Nanobody edits against an unannotated Actinomycetes protein

This site asks a binder to satisfy three kinds of chemistry at once: hydrophobic side chains that need cover, exposed backbone that needs hydrogen bonds, and charged groups that need partners. The target is an unannotated protein, or possibly one domain of it, from an Actinomycetes bacterium. All structures and effects on binding described here are computational predictions, not experimental measurements.

Target sequence: MTSQDTKISSDEFRRVCGHYVTGVGVVTAMVENSPIGFSINSFTSVSLDPLLVSFYAAHTSSTWAQMKHSEFFAVNILSESQHELISVFSKKGIDRFAGLDWEHSPVTGSPLLSNTSGWIDCRISQVQDIGDHHLIVGEVLGLHAVSDIAPLAYYRGKFVSLAS

Starting nanobody: QVQLAETGGGLVQPGGARTLSCAASESVDDFLFMGWYRQAPGKPRELVAEIISDGKLRYGDSLKGRFTISRDNAANTVNLQMNNLAPEDTALYYCNAVDMVGGVGEDYWGQGTQVTVSS

This is the structural model for those sequences.
């Protein structure tokens, strides 16, 4: 079913939703000893007890189709200087990790990208089908933030700078 | 559906110049990234240049200084000016764009335009 057959078009939906400013991130995991990852802006905190976070992945995501077989993932919260990682982690057919600085998490082994604003290291807790996406809920096993690094923000289809 | 169309390829003499253009079915200002990749026979696709939505530019490591990317909003194109072309620049040049759709990054590619630098 296409959104063109509805009262509200998908373009209008996306335009209006873009007024809700977000951060951006890269979800990473290890699958069969290889790092994989993809870019998101759908990260949300979910629960304080237990500590839960969530994000969405499209049903058509080939990277999520691989990642779901991992027990773990990390959400890498991108810094203002890392806009190019969104380009890299959105493109099919390239080696997304070539030349990239990252380390294994000491807890889960998931890739932690260097120079981020922070990261959240998780076990997959729940996966649900919601419309044309999977909702992924993660149980937080570790986290870190860097207080002196400004985050990358996304607003109405563009990267924007935060005023502080 | 986003469509990207490249023009401007062809034969060029060594030392020559050429401008490639990429027309988009949507405004070129609507993409988070838009730019050019190239692929020579037997080689992987590599970044040539791209424009980021905040106006910043990114160039491939070996191409800085000879190639310039720009946006032409009146023509609704993203253009690649290539100067001092050499045989190693022979490749299929692809237009590429990236956007956030449904909470994830999505990419779009044109069919490519061939640039051949003769000896």
């Amino acid at each position: 079913m296409t959104s063109q057959d509805t009262k509200i078009s998908s373009d209008e939906f996306r335009r209006v939703c873009g007024h809700y400013v977000t951060g951006v991130g890269v979800v990473t995991a290890m699958v069969e000893n290889s790092p994989i990852g993809f870019s998101i802006n759908s990260f949300t905190s979910v629960s304080l007890d237990p500590l839960l976070v969530s994000f969405y992945a499209a049903h058509t995501s080939s990277t999520w189709a691989q990642m779901k077989h991992s027990e773990f993932f990390a959400v890498n919260i991108l810094s203002e200087s890392q806009h190019e990682l969104i380009s890299v982690f959105s493109k099919k057919g390239i080696d997304r990790f070539a030349g990239l600085d990252w380390e294994h998490s000491p807890v889960t082994g998931s890739p932690l990208l260097s120079n981020t604003s922070g990261w959240i290291d998780c076990r997959i807790s729940q996966v649900q089908d919601i419309g044309d996406h999977h909702l992924i809920v993660g149980e937080v096993l570790g986290l870190h933030a860097v207080s002196d690094i400004a985050p990358l923000a996304y607003y109405r289809g563009k990267f924007v700078s935060l005023a502080s | 559906q986003v469509q990207l169309a490249e023009t401007g390829g062809g034969l060029v003499q060594p030392g020559g110049a050429r401008t490639l253009s990429c027309a988009a079915s949507e405004s070129v200002d609507d993409f988070l990234f838009m730019g050019w990749y190239r692929q020579a026979p037997g080689k992987p696709r590599e970044l040539v240049a791209e424009i980021i939505s905040d106006g910043k530019l990114r160039y491939g490591d070996s191409l800085k200084g000879r190639f310039t990317i720009s946006r032409d909003n009146a023509a609704n194109t993203v253009n690649l000016q290539m100067n001092n072309l050499a045989p190693e620049d022979t490749a299929l040049y692809y237009c590429n764009a990236v956007d956030m759709v449904g909470g994830v990054g999505e990419d779009y590619w044109g069919q490519g335009t061939q640039v051949t630098v003769s000896s």

Numbering is sequential along each chain and follows no antibody scheme. In the starting model, the binder's CDR3 runs along target Ser39 to Asn41 and sets Met100 against target Ile40 and Tyr154. Binder Leu32 and Phe33 meet target Phe159, while binder Tyr37, Glu50, Asn96 and Trp109 surround target Lys91. Each trial edits the running best, which is replaced only when a variant scores above it.

Trial 1 changes aspartate 30 to lysine in CDR1 and is favored by the calculation. Neither side chain holds a lasting contact with the target, so contacts do not explain the benefit of reversing the charge. Lys30 is carried forward.

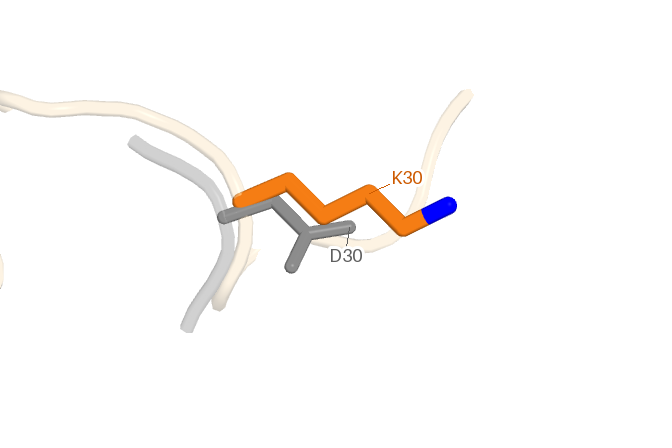
Aspartate 30 to lysine, with the old side chain gray and the new one orange; target residues, blue in close-ups, are too distant to appear here. Dashes in these pictures mark polar contacts in a single prediction; the text follows the consensus of the predictions, so the two can differ.

Trial 2 combines phenylalanine 33 to leucine in CDR1 with valine 98 to leucine, methionine 100 to valine and glutamate 106 to histidine in CDR3, and scores far below the running best. The variant cannot be placed reliably on the target. Shrinking Phe33 and Met100 may remove important hydrophobic cover, but the edits cannot be separated.

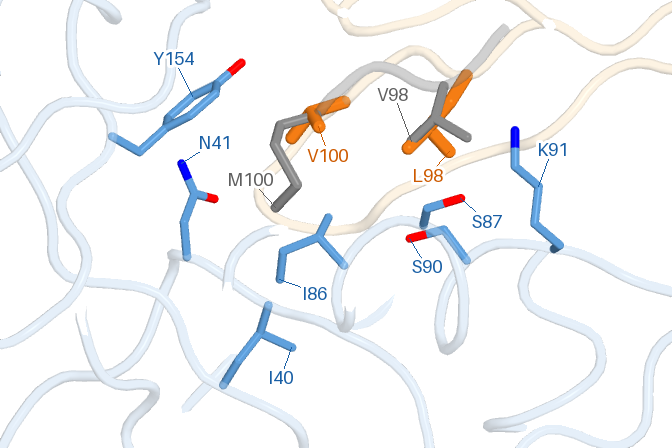
Methionine 100 to valine and valine 98 to leucine, with target Ile40, Ser90, Lys91 and Tyr154.

Trial 3, methionine 100 to phenylalanine, is predicted to be harmless but no help. The ring keeps target Ile40, Asn41 and Tyr154 and also reaches Val24, Ser39 and Ile86, while the backbone hydrogen bond to target Arg14 disappears. Gain and loss may cancel, and the edit is not kept.

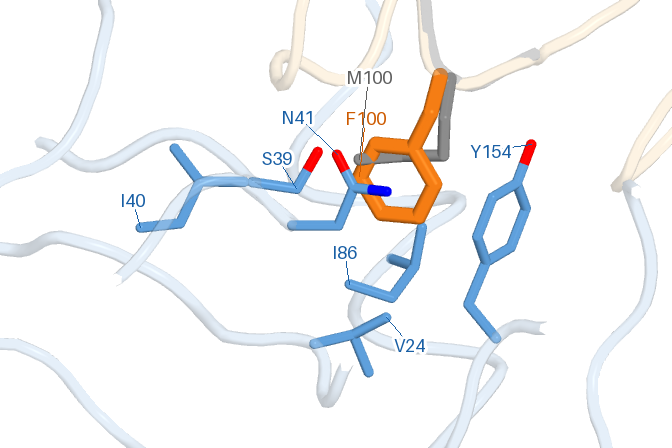
Methionine 100 to phenylalanine, with target Val24, Ile40, Ile86 and Tyr154.

Trial 4 changes leucine 32 to proline, aspartate 99 to glycine, glycine 103 to arginine and glycine 105 to lysine, and is strongly disfavored by the calculation. Pro32 retains target Tyr154 but loses Lys158 and Phe159. CDR3 gives up its backbone pairing with target Ser39 and Asn41 and its salt bridges to target Arg14 and Lys92, suggesting that the loop no longer seats well.

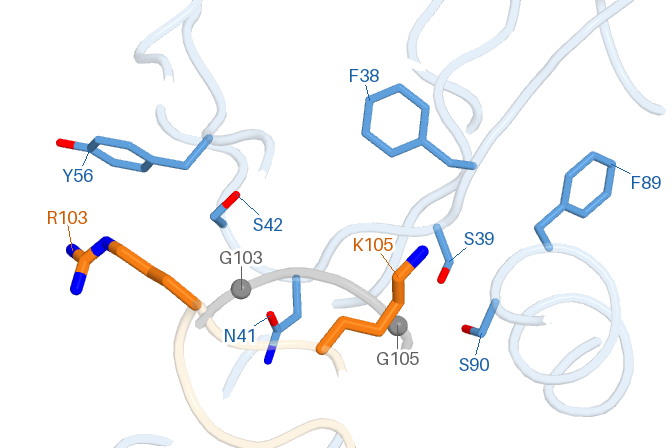
Glycine 103 to arginine and glycine 105 to lysine, with target Ser39, Asn41, Ser42 and Ser90.

Trial 5 brings together leucine 32 to threonine, glutamate 50 to glycine, glycine 103 to serine and aspartate 107 to glycine, and is predicted to diminish binding greatly. No dependable complex emerges. Glu50 in CDR2 and Asp107 in CDR3 form salt bridges to target Lys91 and Lys92 in the running best, so removing both carboxylates plausibly contributes.

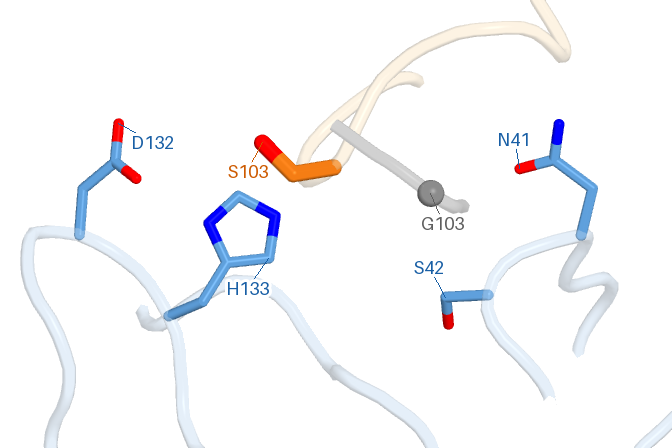
Glycine 103 to serine, laid onto the earlier design's pose, with target Asn41, Ser42, Asp132 and His133.

Trial 6, glycine 103 to histidine in CDR3, scores below the running best. Histidine preserves the backbone pairing with target Asn41, adds another hydrogen bond to it, and rests against target Ser42 and Tyr56. These added contacts leave the decline unexplained.

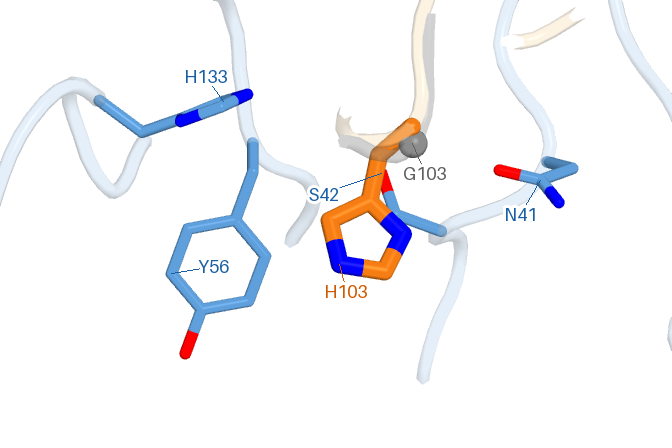
Glycine 103 to histidine, with target Asn41, Ser42, Tyr56 and His133.

Trial 7, glycine 103 to alanine, is predicted to be harmful. The pairing with target Asn41 again survives, and alanine adds contact and a backbone hydrogen bond with target Ser42. Since even a methyl group carries a cost, the loop may need a backbone shape that glycine adopts most easily.

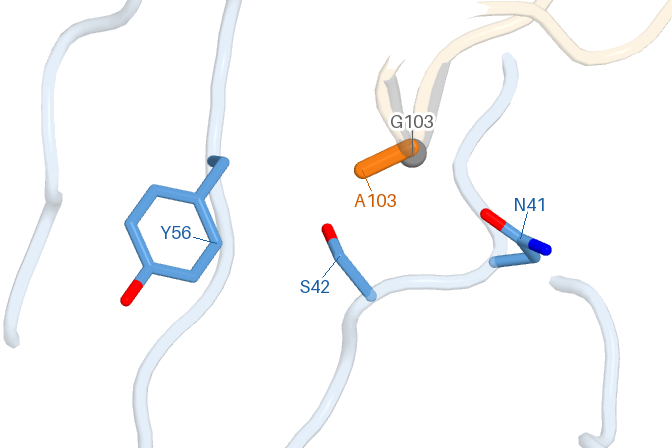
Glycine 103 to alanine, with target Asn41, Ser42 and Tyr56.

Trial 8 changes serine 53 to glutamate in CDR2 and scores about level with the running best. Serine lies against target Lys158, whereas glutamate only grazes that lysine and target Phe159. The opposite charges form no salt bridge, and Ser53 stays.

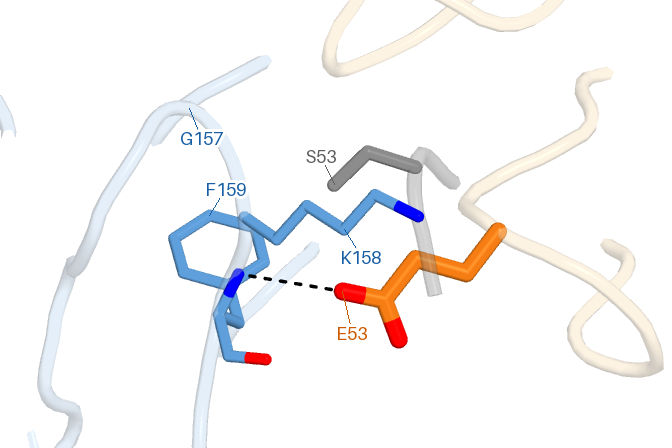
Serine 53 to glutamate, with target Gly157, Lys158 and Phe159.

Trial 9 changes leucine 32 to valine, phenylalanine 33 to arginine, serine 53 to leucine and glycine 105 to arginine, and is predicted to be very harmful. The binder's placement becomes too uncertain to read contacts from. Putting a charge where Phe33 meets target Ile86 and Phe159 is one possible cause, and crowding the backbone pairing at target Ser39 is another.

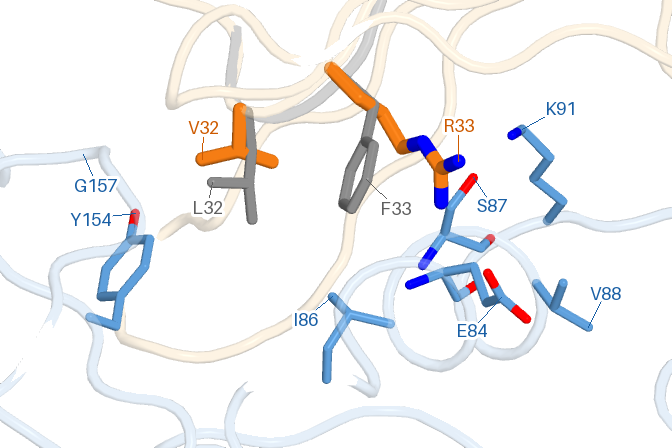
Phenylalanine 33 to arginine and leucine 32 to valine, laid onto the earlier design's pose, with target Ile86, Ser87, Lys91 and Tyr154.

Trial 10 combines serine 53 to asparagine, lysine 56 to serine, aspartate 99 to leucine and glycine 102 to phenylalanine, and the calculation disfavors it. In CDR2, Asn53 gains a hydrogen bond to the backbone of target Gly157, and in CDR3, Phe102 reaches target Phe13. However, CDR3 loses its salt bridge and hydrogen bond to target Arg14, its contact with target Ile40 and its pairing with target Ser39. Those losses seem to outweigh the gains.

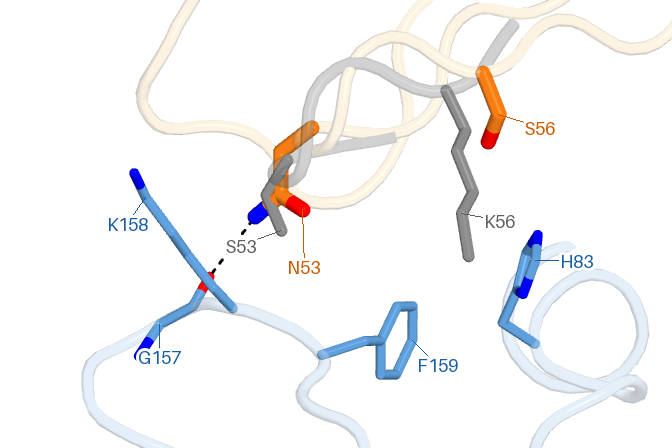
Serine 53 to asparagine and lysine 56 to serine, with target His83, Gly157, Lys158 and Phe159.

Trial 11, phenylalanine 33 to leucine, is predicted to diminish binding. The ring spans the target's helical His83, Ile86 and Ser87 and its strand residue Phe159, whereas leucine retains only Ser87. Binder Met100 also loses its hydrogen bond to target Arg14. A smaller hydrophobic group apparently cannot bridge helix and strand.

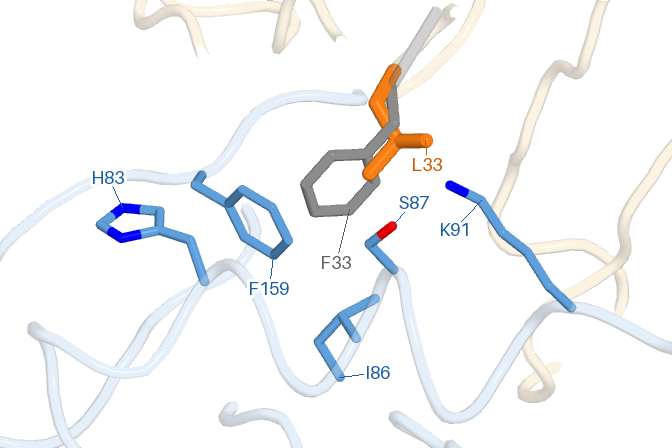
Phenylalanine 33 to leucine, with target His83, Ile86, Ser87 and Phe159.

Trial 12, valine 104 to glutamine in CDR3, is predicted to boost binding. Valine leans on target Phe38, while the longer glutamine reaches target Ala58 and hydrogen-bonds to its backbone. Binder Gly105 also gains a hydrogen bond to target Ser39. An amide probably suits this spot because it can satisfy exposed backbone, and Gln104 is carried forward.

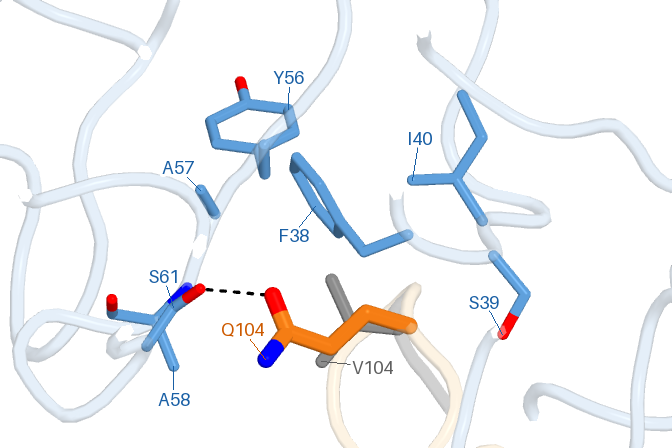
Valine 104 to glutamine, with target Phe38, Ser39, Ala57 and Ala58.

Trial 13 changes lysine 30 to tryptophan and scores below the running best. Lysine merely brushes target Gly157, and tryptophan does no more than brush target Arg14 and Gly157. Elsewhere, binder Met100 gains contacts while Gln104 stops resting against target Ala58. The cause is unclear, although the large ring finds little to cover.

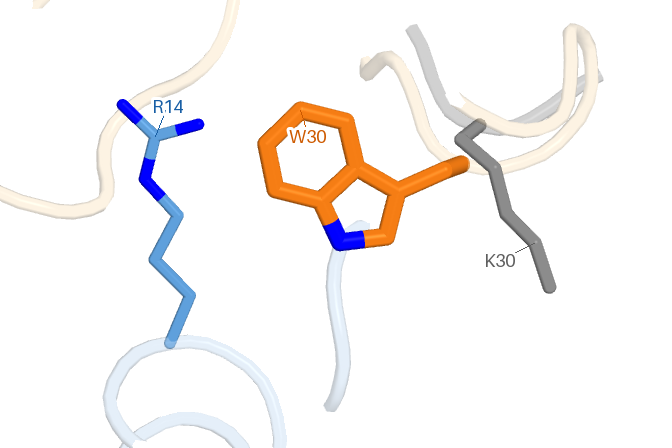
Lysine 30 to tryptophan, with target Arg14.

Trial 14 changes arginine 58 to lysine, asparagine 96 to tryptophan, valine 101 to leucine and glycine 105 to asparagine, and the calculation strongly disfavors it. Binder Lys58 keeps the salt bridge to target Glu84, but Trp96 lacks asparagine's hydrogen bond to target Lys91. Asn105 bonds to target Ser39 through its side chain in place of the backbone pairing, and binder Phe33 and Ile52 lose target His83. Any of these losses could contribute.

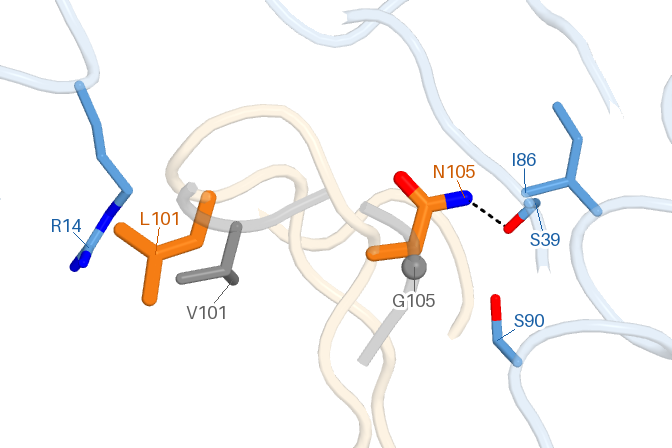
Glycine 105 to asparagine and valine 101 to leucine, with target Arg14, Ser39, Ile86 and Ser90.

Trial 15, phenylalanine 33 to glutamine, scores far below the running best. Glutamine hydrogen-bonds to target Ser87 and Lys91 but abandons His83, Ile86 and Phe159. Together with the leucine result, this suggests that the position needs a broad nonpolar face, for which hydrogen bonds are a poor substitute.

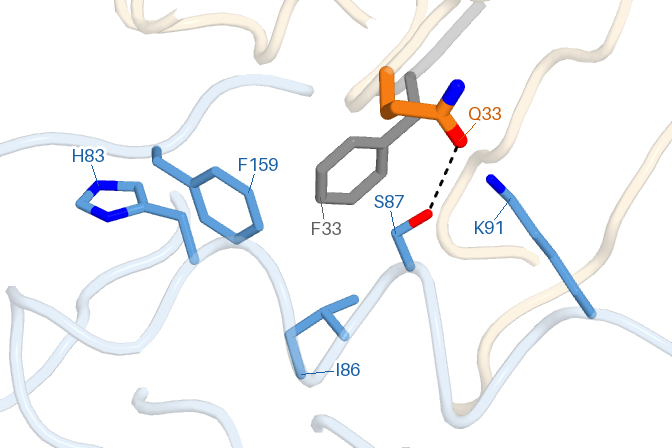
Phenylalanine 33 to glutamine, with target His83, Ile86, Ser87, Lys91 and Phe159.

Trial 16 combines phenylalanine 31 to isoleucine, serine 53 to valine, aspartate 99 to tyrosine and methionine 100 to phenylalanine, and is predicted to be helpful. Position 31 in CDR1 has no stable target contact either way, and Val53 keeps target Lys158. Tyr99 lies against target Arg14 in place of the salt bridge. Phe100 adds target Val24 and Ile86, this time retaining the backbone hydrogen bond to Arg14. Phe100 alone is neutral in an earlier background, so no single edit can be credited, and all four are carried forward.

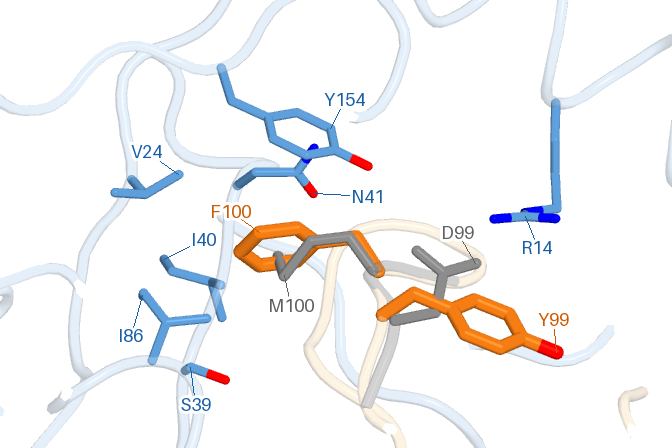
Methionine 100 to phenylalanine and aspartate 99 to tyrosine, with target Arg14, Val24, Ile40, Ile86 and Tyr154.

Trial 17, phenylalanine 100 to tryptophan, is disfavored by the calculation. The larger ring covers the same target residues plus Ser39, but the backbone hydrogen bond to target Arg14 goes, as does the bond from binder Tyr37 to target Lys91. Although new polar contacts appear elsewhere, the extra bulk may shift the binder into a poorer fit.

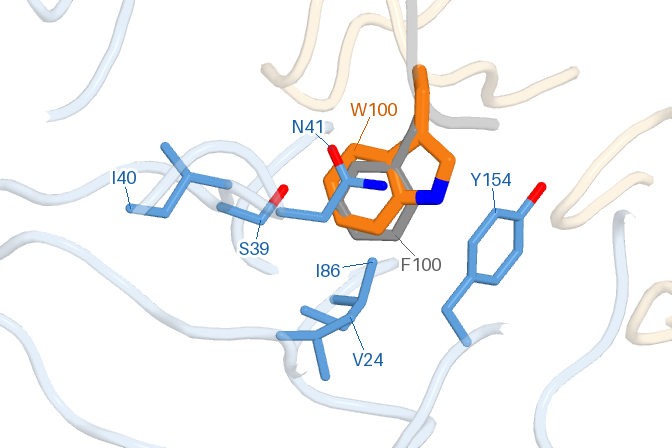
Phenylalanine 100 to tryptophan, with target Val24, Ser39, Ile40, Ile86 and Tyr154.

Trial 18, asparagine 96 to serine in CDR3, leaves predicted binding about the same. The shorter side chain loses the hydrogen bond to target Lys91 and scarcely reaches it. The lysine's other partners may be enough to compensate, and the running best keeps Asn96.

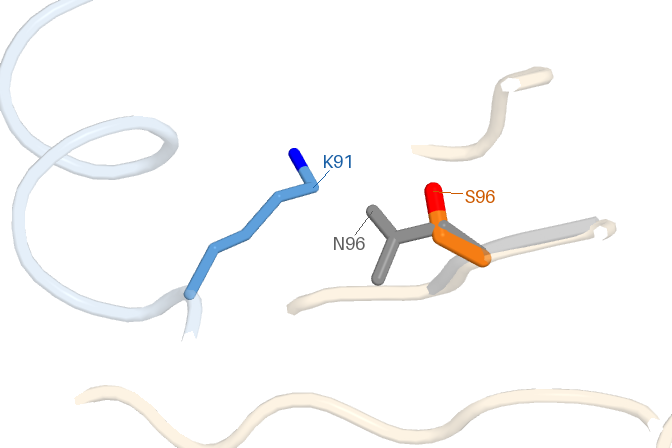
Asparagine 96 to serine, with target Lys91.

The overall best is the design from trial 16, carrying Lys30, Ile31, Val53, Tyr99, Phe100 and Gln104. It scores far above the starting nanobody, and its interface is modelled with confidence.

Final nanobody: QVQLAETGGGLVQPGGARTLSCAASESVDKILFMGWYRQAPGKPRELVAEIIVDGKLRYGDSLKGRFTISRDNAANTVNLQMNNLAPEDTALYYCNAVYFVGGQGEDYWGQGTQVTVSS

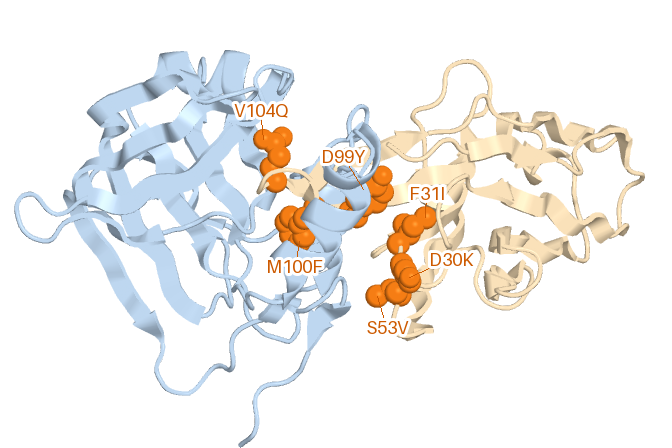
The whole final complex, with the target pale blue, the binder pale orange and the side chains that differ from the start as orange spheres.

The predictions favor a binder that joins two hydrophobic anchors to a CDR3 paired with the target's backbone. Binder position 33 does best with phenylalanine, which covers target Ile86 and Phe159. Position 100 accepts methionine or phenylalanine against target Ile40 and Tyr154, and the best design has phenylalanine there beside Tyr99. Binder Gly103 and Gly105 pair with target Asn41 and Ser39, and glutamine between them is preferred to valine. Binder Glu50 and Asp107 supply negative charge to target Lys91 and Lys92, though neither is tested alone, while binder positions 53 and 96 tolerate some change.

The predictions argue against leucine or glutamine at binder position 33, tryptophan at 100, and even a small side chain at 103. At position 30 they prefer lysine to aspartate or tryptophan, for reasons the contacts do not reveal. Replacing Gly105 also looks risky, although that evidence comes only from combined edits.